# Side-chain swaps in a nanobody against a DUF3768 protein

The target is a DUF3768 domain-containing protein from Alphaproteobacteria.

Target sequence: MTAVLDADRVRALNDILRHTLSGGTLVLTAGVITLGRERQQVILDAVAAFDRFDSDNDPHDFGAVEVAGKRVLWKIDYHDHSGRYASPDLADTSVTRRVLTVMLAEEY

Starting nanobody, numbered sequentially rather than by an antibody scheme: QLQLVESGGGLVQAGGSMRLSCAASRNVFSLWMGWHRQAPGKQRELVAKIHYGLTSYADSVKGRFTISRDNTKNTVYLQMNSLKVEDTAVYYCAADDRLLGKTYWGQGTQVTVSS

Folding the sequences together gives this model.
């Protein structure tokens, strides 16, 4: 039985991953990697500080920042543990592989 | 580069049920998928949307309509129960890519509810 989705819990898990890099996998795209470690850290700090979310039902799973001279996009995707399918329950960490991807806008 | 094709519309009597389908040409499970409708002379309005398992409904359809998806077939459904004459409209499937700020639309399917 699929549980009713708890938007507040999904948001909290996404915020933990974005703020602390805990509870999921971080993926940096080639463009971000090429910028070097100092600018990568500046980007990650900016992603962690991002606060321009919509109200109501916003799961805090995407955004854009201008940082390190680049337009940087970030997003969180939710897979089952095989990685092939969407998670059946975003609020259940035992069935969800949460992936934070940070990329240059031109790479998307 | 994303195509959406709706099916399942038609004529139904008030109180009846109908299920709409929206087939996407590629994987859309990370997008906000939704159904909108437009009655003659009215603005298009959001009916329901889904993002993974997060759902939201217009007040006028809560408890009567259910949005769902089958990610293995790249298909989104709208189950419409207890239909009313005021549900008569063209129903459009939408895919919202929030990172691009772009909404993709299907061609629409007519739903007509007769009394």
């Amino acid at each position: 039985m699929t549980a009713v989705l708890d938007a507040d819990r999904v948001r909290a898990l996404n915020d933990i991953l974005r703020h602390t890099l805990s509870g999921g996998t971080l993926v940096l795209t080639a463009g971000v990697i090429t910028l070097g470690r100092e600018r990568q850290q500046v980007i990650l700090d900016a992603v962690a500080a991002f606060d321009r979310f919509d109200s109501d039902n916003d799961p805090h799973d995407f955004g854009a920042v201008e940082v390190a001279g680049k337009r940087v996009l970030w997003k969180i995707d939710y897979h089952d543990h095989s990685g092939r399918y969407a998670s059946p329950d975003l609020a259940d960490t035992s069935v969800t592989r949460r992936v934070l991807t940070v990329m240059l806008a031109e790479e998307y | 580069q994303l195509q959406l094709v709706e099916s399942g519309g038609g004529l139904v009597q008030a109180g009846g049920s109908m299920r709409l389908s929206c087939a996407a040409s590629r994987n859309v499970f990370s997008l906000w998928m939704g159904w909108h409708r437009q009655a003659p002379g009215k603005q298009r309005e959001l009916v329901a949307k889904i993002h993974y398992g997060l759902t939201s409904y217009a007040d006028s359809v809560k408890g009567r309509f259910t949005i769902s998806r089958d990610n293995t077939k790249n298909t989104v459904y709208l189950q419409m129960n207890s239909l009313k004459v005021e549900d008569t409209a063209v129903y459009y499937c939408a895919a919202d890519d929030r990172l691009l700020g772009k909404t993709y639309w299907g061609q629409g399917t007519q739903v007509t509810v007769s009394s």

Every structure here is predicted, and every change in binding is computed rather than measured.

## The CDR2 tyrosine and the CDR3 loop

Q: In the binder's CDR2, Tyr52 hydrogen-bonds to target Asp77 and rests against Tyr78, Ala86 and Leu90. What does Tyr52Lys do?

A: This candidate scores below the starting design, which remains the current lead. The variant cannot be placed reliably on the target. Lysine could in principle pair with aspartate, but its flexible chain probably replaces the ring poorly.

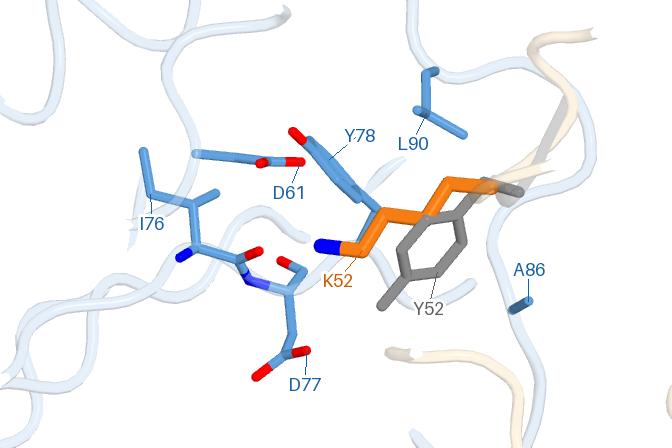
Tyr52Lys laid onto the earlier pose, with the old side chain gray, the new one orange and target residues, including Asp77 and Tyr78, blue. The close-ups each come from a single predicted structure, whose polar contacts are dashed; only those that persist from model to model count as bonds in the text.

Q: Gly101, in CDR3, has no consistent contact with the target. How does Gly101Glu fare?

A: The swap is expected to help and joins the current lead. The glutamate finds no steady partner either, so the contacts do not explain the gain.

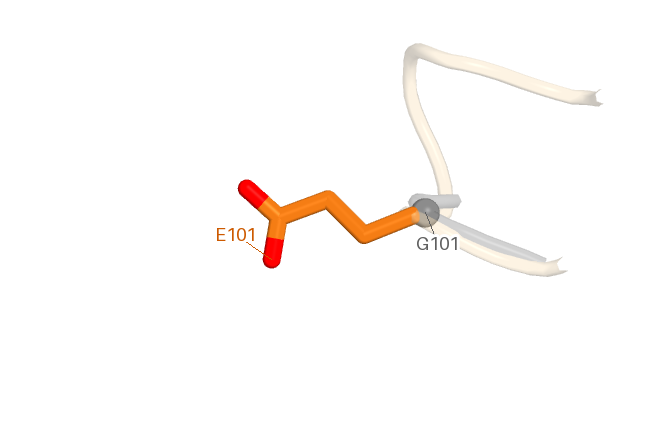
Gly101Glu, with no target residue near enough to draw.

Q: Tyr52Phe keeps the ring that meets target Tyr78, Ala86 and Leu90, and removes the hydroxyl available to Asp77. How does it compare?

A: It scores far below the current lead, with no dependable binding geometry. Since only the hydroxyl differs, the hydrogen bond to Asp77 is likely an important anchor.

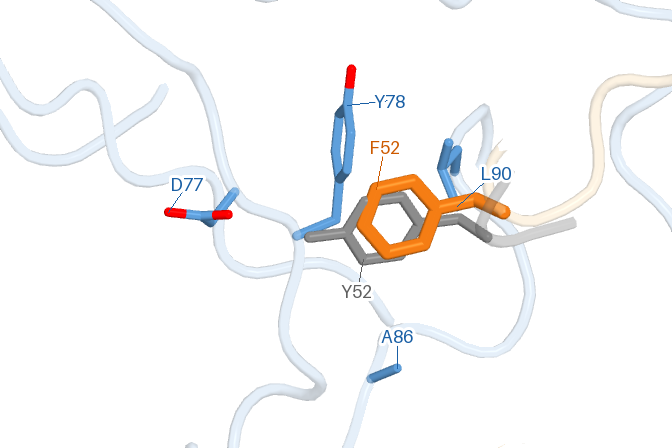
Tyr52Phe beside target Asp77, Tyr78, Ala86 and Leu90.

Q: Leu100, in CDR3, leans on target Tyr108. What happens with Leu100Phe?

A: This is predicted to be very harmful, and leucine stays. The arrangement of the complex becomes uncertain. Two aromatic rings can stack, but this spot may not accommodate a larger, stiffer side chain.

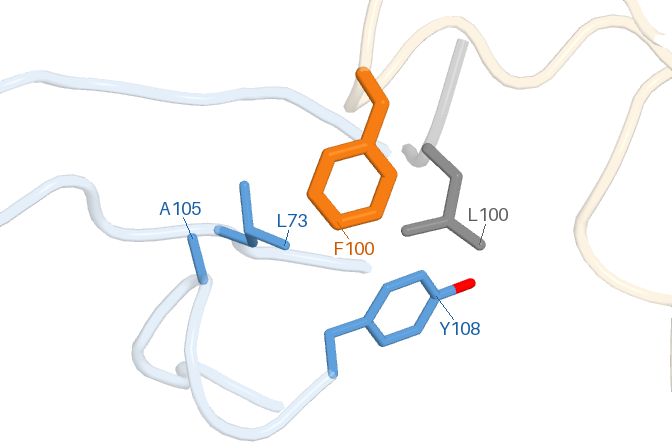
Leu100Phe near target Leu73, Ala105 and Tyr108.

Q: Arg98, in the same loop, lies against target Phe62. Does Arg98Tyr change anything?

A: It is predicted to be harmless but no better, so arginine stays. Tyrosine also touches Phe62, which suggests that either side chain supplies enough surface for this contact.

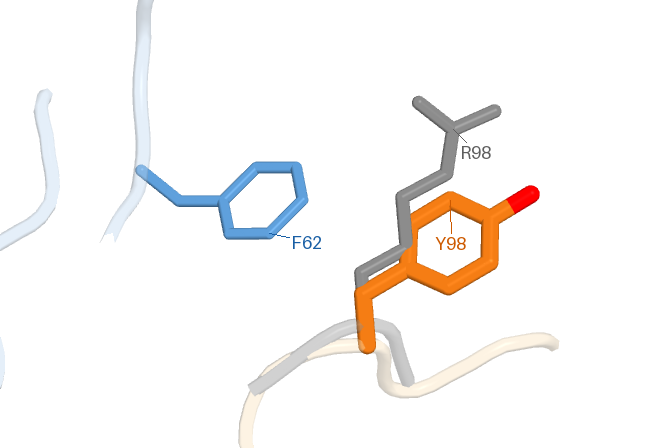
Arg98Tyr next to target Phe62.

## Around target Asp61, Pro59 and Tyr108

Q: His51, in CDR2, hydrogen-bonds to target Asp61. What is the effect of His51Phe?

A: The swap is expected to hurt badly and is dropped. No trustworthy placement emerges. Phenylalanine offers a ring without histidine's nitrogens, probably leaving Asp61 short of a partner.

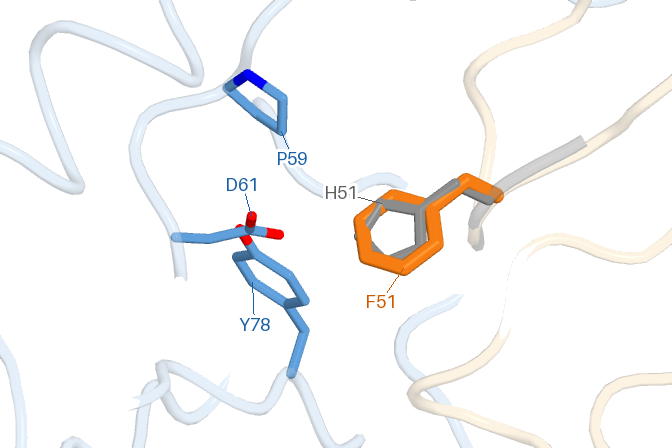
His51Phe with target Pro59, Asp61 and Tyr78.

Q: Leu54, also in CDR2, touches target Ala7 and Pro59. How does Leu54Asp do?

A: It scores far below the current lead, and where it would sit is unclear. A likely cause is the cost of stripping water from a carboxylate beside nonpolar residues.

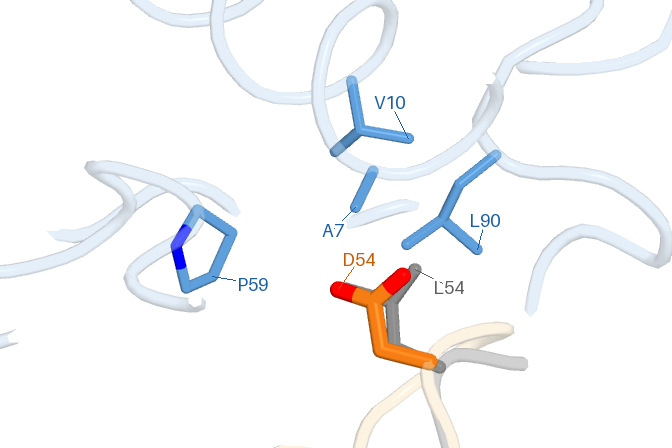
Leu54Asp laid onto the earlier pose, near target Ala7, Val10, Pro59 and Leu90.

Q: His51Arg replaces the hydrogen-bond partner of target Asp61 with a positively charged side chain. What follows?

A: The swap is predicted to be very harmful, so histidine stays. The model settles on no convincing complex. The charges are complementary, but arginine may be too long for the space.

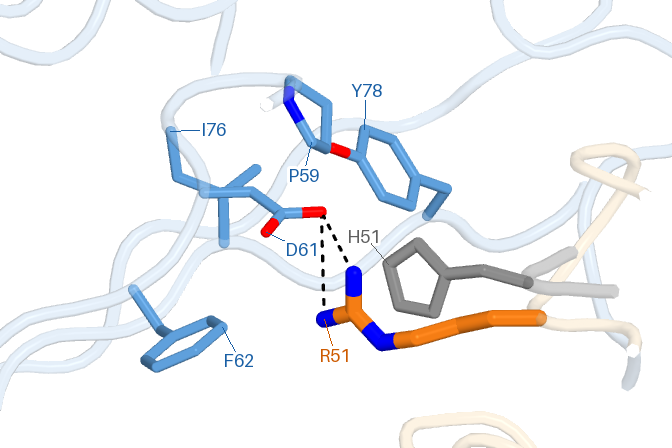
His51Arg among target Pro59, Asp61, Phe62, Ile76 and Tyr78.

Q: Back in CDR3, Leu100Val shortens a side chain that contacts target Tyr108. Where does this candidate land?

A: It scores below the current lead, and its position on the target is doubtful. With both a larger and a smaller hydrophobic residue falling behind, leucine's particular reach and shape seem to matter.

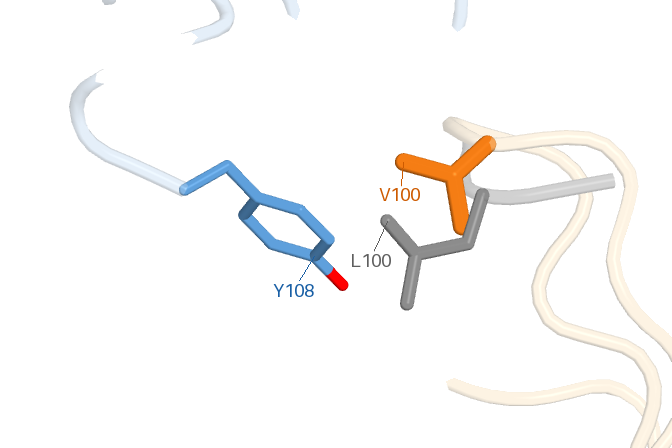
Leu100Val beside target Tyr108.

## CDR2 and CDR1 along the target's Ala86 to Leu90 loop

Q: Gly53, in CDR2, only grazes target Leu90. What comes of Gly53Thr?

A: It is predicted to be helpful and is carried forward. Thr53 meets target Pro88 and Leu90 and hydrogen-bonds to the Leu90 backbone. Binder Leu54 meanwhile trades target Ala7 for Val10 and Leu90. Threonine plausibly fills a gap, offering both a methyl group and a hydroxyl.

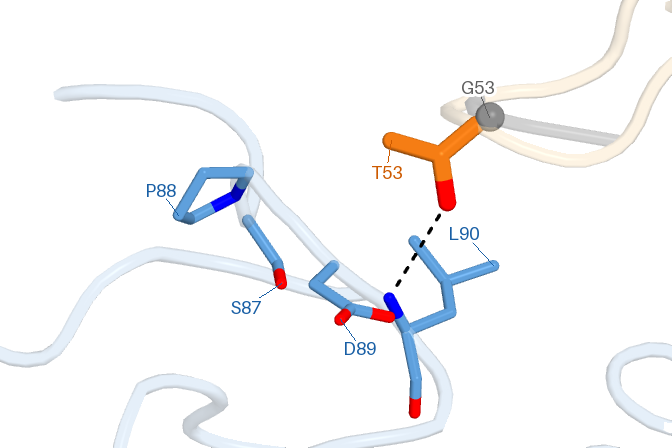
Gly53Thr alongside target Ser87, Pro88, Asp89 and Leu90.

Q: Binder Leu54 now sits among target Val10, Pro59 and Leu90. What about Leu54Val?

A: This candidate scores far below the current lead and has no well-defined docking position. Valine is still hydrophobic, but it branches closer to the backbone and may be too short to bridge those residues.

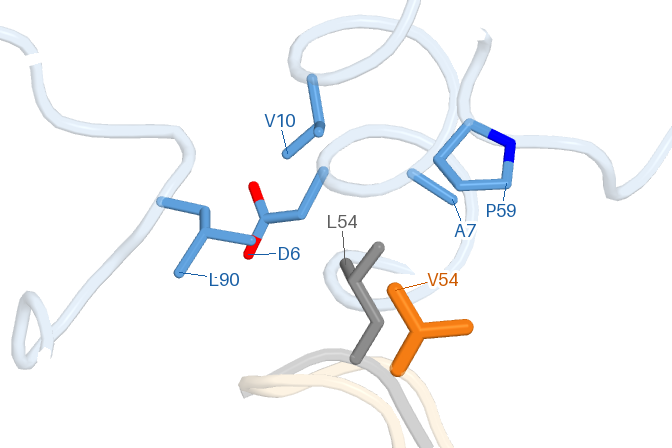
Leu54Val near target Ala7, Val10, Pro59 and Leu90.

Q: And Leu54Phe, which presents a ring to the same Val10, Pro59 and Leu90 patch?

A: It is expected to hurt, so leucine stays. Phe54 touches target Ala7, Val10, Asp58 and Pro59 but not Leu90. Binder Thr53 also loses Pro88 and Leu90, including the backbone hydrogen bond. The ring appears to find room at its neighbor's expense.

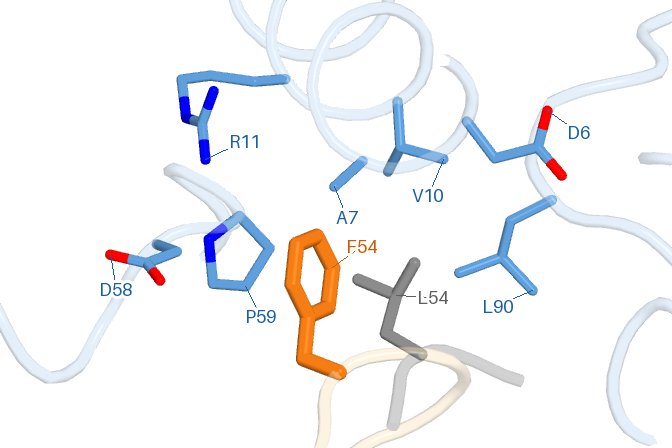
Leu54Phe with target residues including Ala7, Val10, Asp58, Pro59 and Leu90.

Q: Phe29, in CDR1, rests on target Ala86. How does Phe29Val compare?

A: It scores above the current lead and takes its place. Val29 only brushes Ala86, while binder Ser56 gains a hydrogen bond to target Asn57. The smaller residue may let the nanobody settle differently, though the local contact alone does not explain the gain.

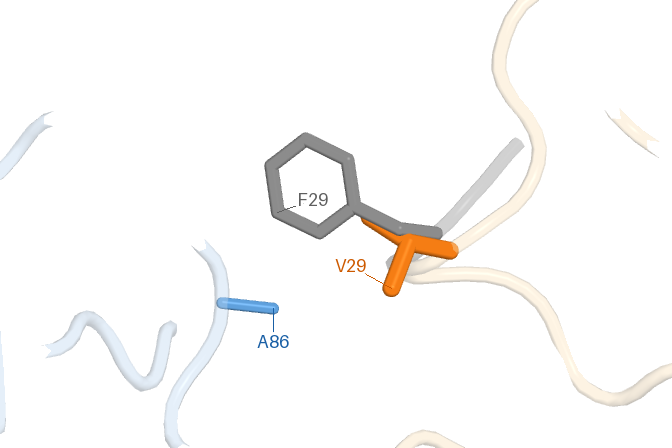
Phe29Val next to target Ala86.

## Target Asp61 and the neighboring strands

Q: With Thr53 and Val29 in place, binder His51 still hydrogen-bonds to target Asp61. What does His51Arg do in this setting?

A: Again it is expected to hurt badly, and it is set aside. This time Arg51 forms a salt bridge with Asp61, and binder Arg98 gains one with target Asp54, while binder Thr53 loses target Pro88. Fitting the longer side chain may cost more than the salt bridges return.

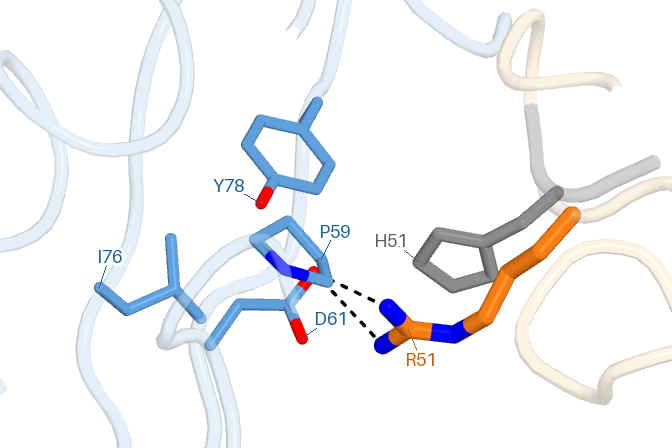
His51Arg beside target Pro59, Asp61, Ile76 and Tyr78.

Q: Leu99, in CDR3, contacts target Phe62, Leu73, Lys75 and Tyr108. What does moving its branch point with Leu99Ile do?

A: The swap is expected to help and enters the current lead. Ile99 keeps all those partners except Phe62. Salt bridges appear from binder Arg98 to target Asp61 and from binder Glu101 to target Arg71, and binder Val29 settles against Ala86. Binder Thr53 loses Pro88, and binder Asp97 loses its hydrogen bond to Tyr108. The benefit may come from repositioning the loop more than from isoleucine's own contacts.

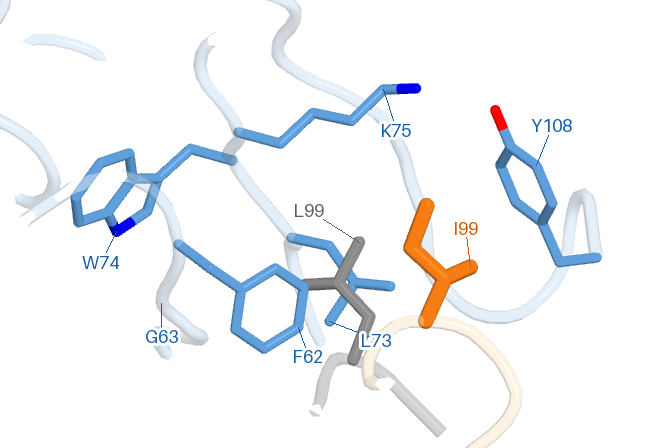
Leu99Ile with target residues including Phe62, Leu73, Lys75 and Tyr108.

Q: Binder Ile99 lies against target Leu73, Lys75 and Tyr108. How does Ile99Thr, which branches at the same carbon, fare?

A: It is predicted to be harmful, so isoleucine stays. Thr99 retains only Tyr108. Branching alone seems insufficient, and a smaller, polar side chain probably cannot cover Leu73 and the hydrocarbon stem of Lys75.

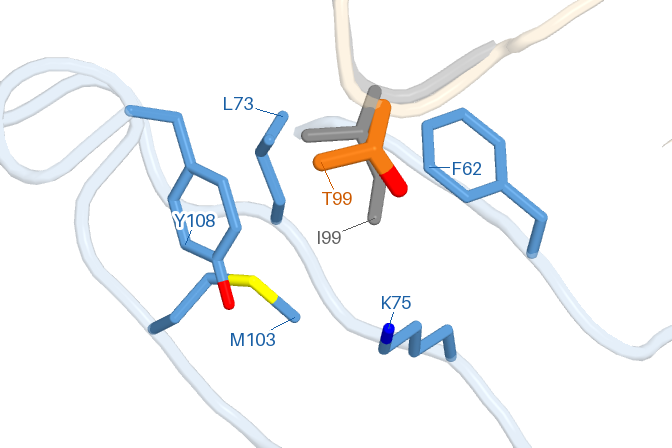
Ile99Thr near target Phe62, Leu73, Lys75, Met103 and Tyr108.

## What this target wants from a binder

The top-ranked candidate carries Phe29Val + Gly53Thr + Leu99Ile + Gly101Glu and scores far above the starting design, with a confidently predicted interface.

Its sequence: QLQLVESGGGLVQAGGSMRLSCAASRNVVSLWMGWHRQAPGKQRELVAKIHYTLTSYADSVKGRFTISRDNTKNTVYLQMNSLKVEDTAVYYCAADDRILEKTYWGQGTQVTVSS

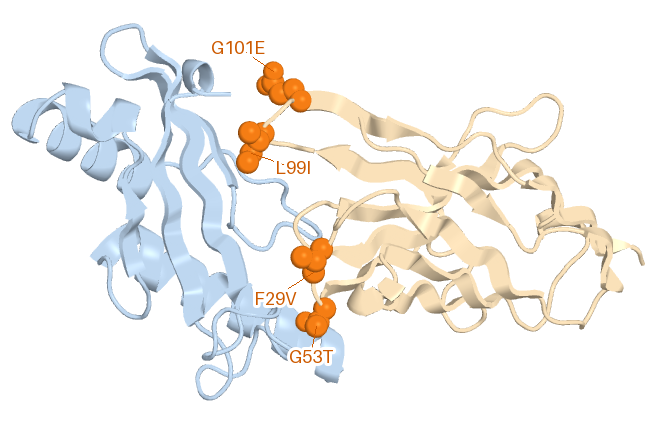
The whole final complex, with the target pale blue, the binder pale orange and side chains that differ from the start as orange spheres.

In CDR2, the predictions favor closely fitted hydrogen-bond partners for the target's aspartates: His51 for Asp61, and Tyr52, hydroxyl included, for Asp77. Beside them they favor threonine over glycine at 53, against target Leu90, and leucine at 54, spanning target Val10, Pro59 and Leu90.

In CDR3, they favor medium-sized aliphatic residues, with Ile99 on target Leu73, Lys75 and Tyr108, and Leu100 on Tyr108. Binder Arg98 and Glu101 end up paired with target Asp61 and Arg71, although tyrosine is tolerated at 98, and glutamate preferred at 101, before those salt bridges appear. In CDR1, valine ranks above phenylalanine at 29.

The predictions argue against phenylalanine or arginine at 51, lysine or phenylalanine at 52, a negative charge at 54 and a small polar residue at 99. They also disfavor exchanging Leu54 or Leu100 for valine or phenylalanine: at those positions, shape appears to count as well as hydrophobicity.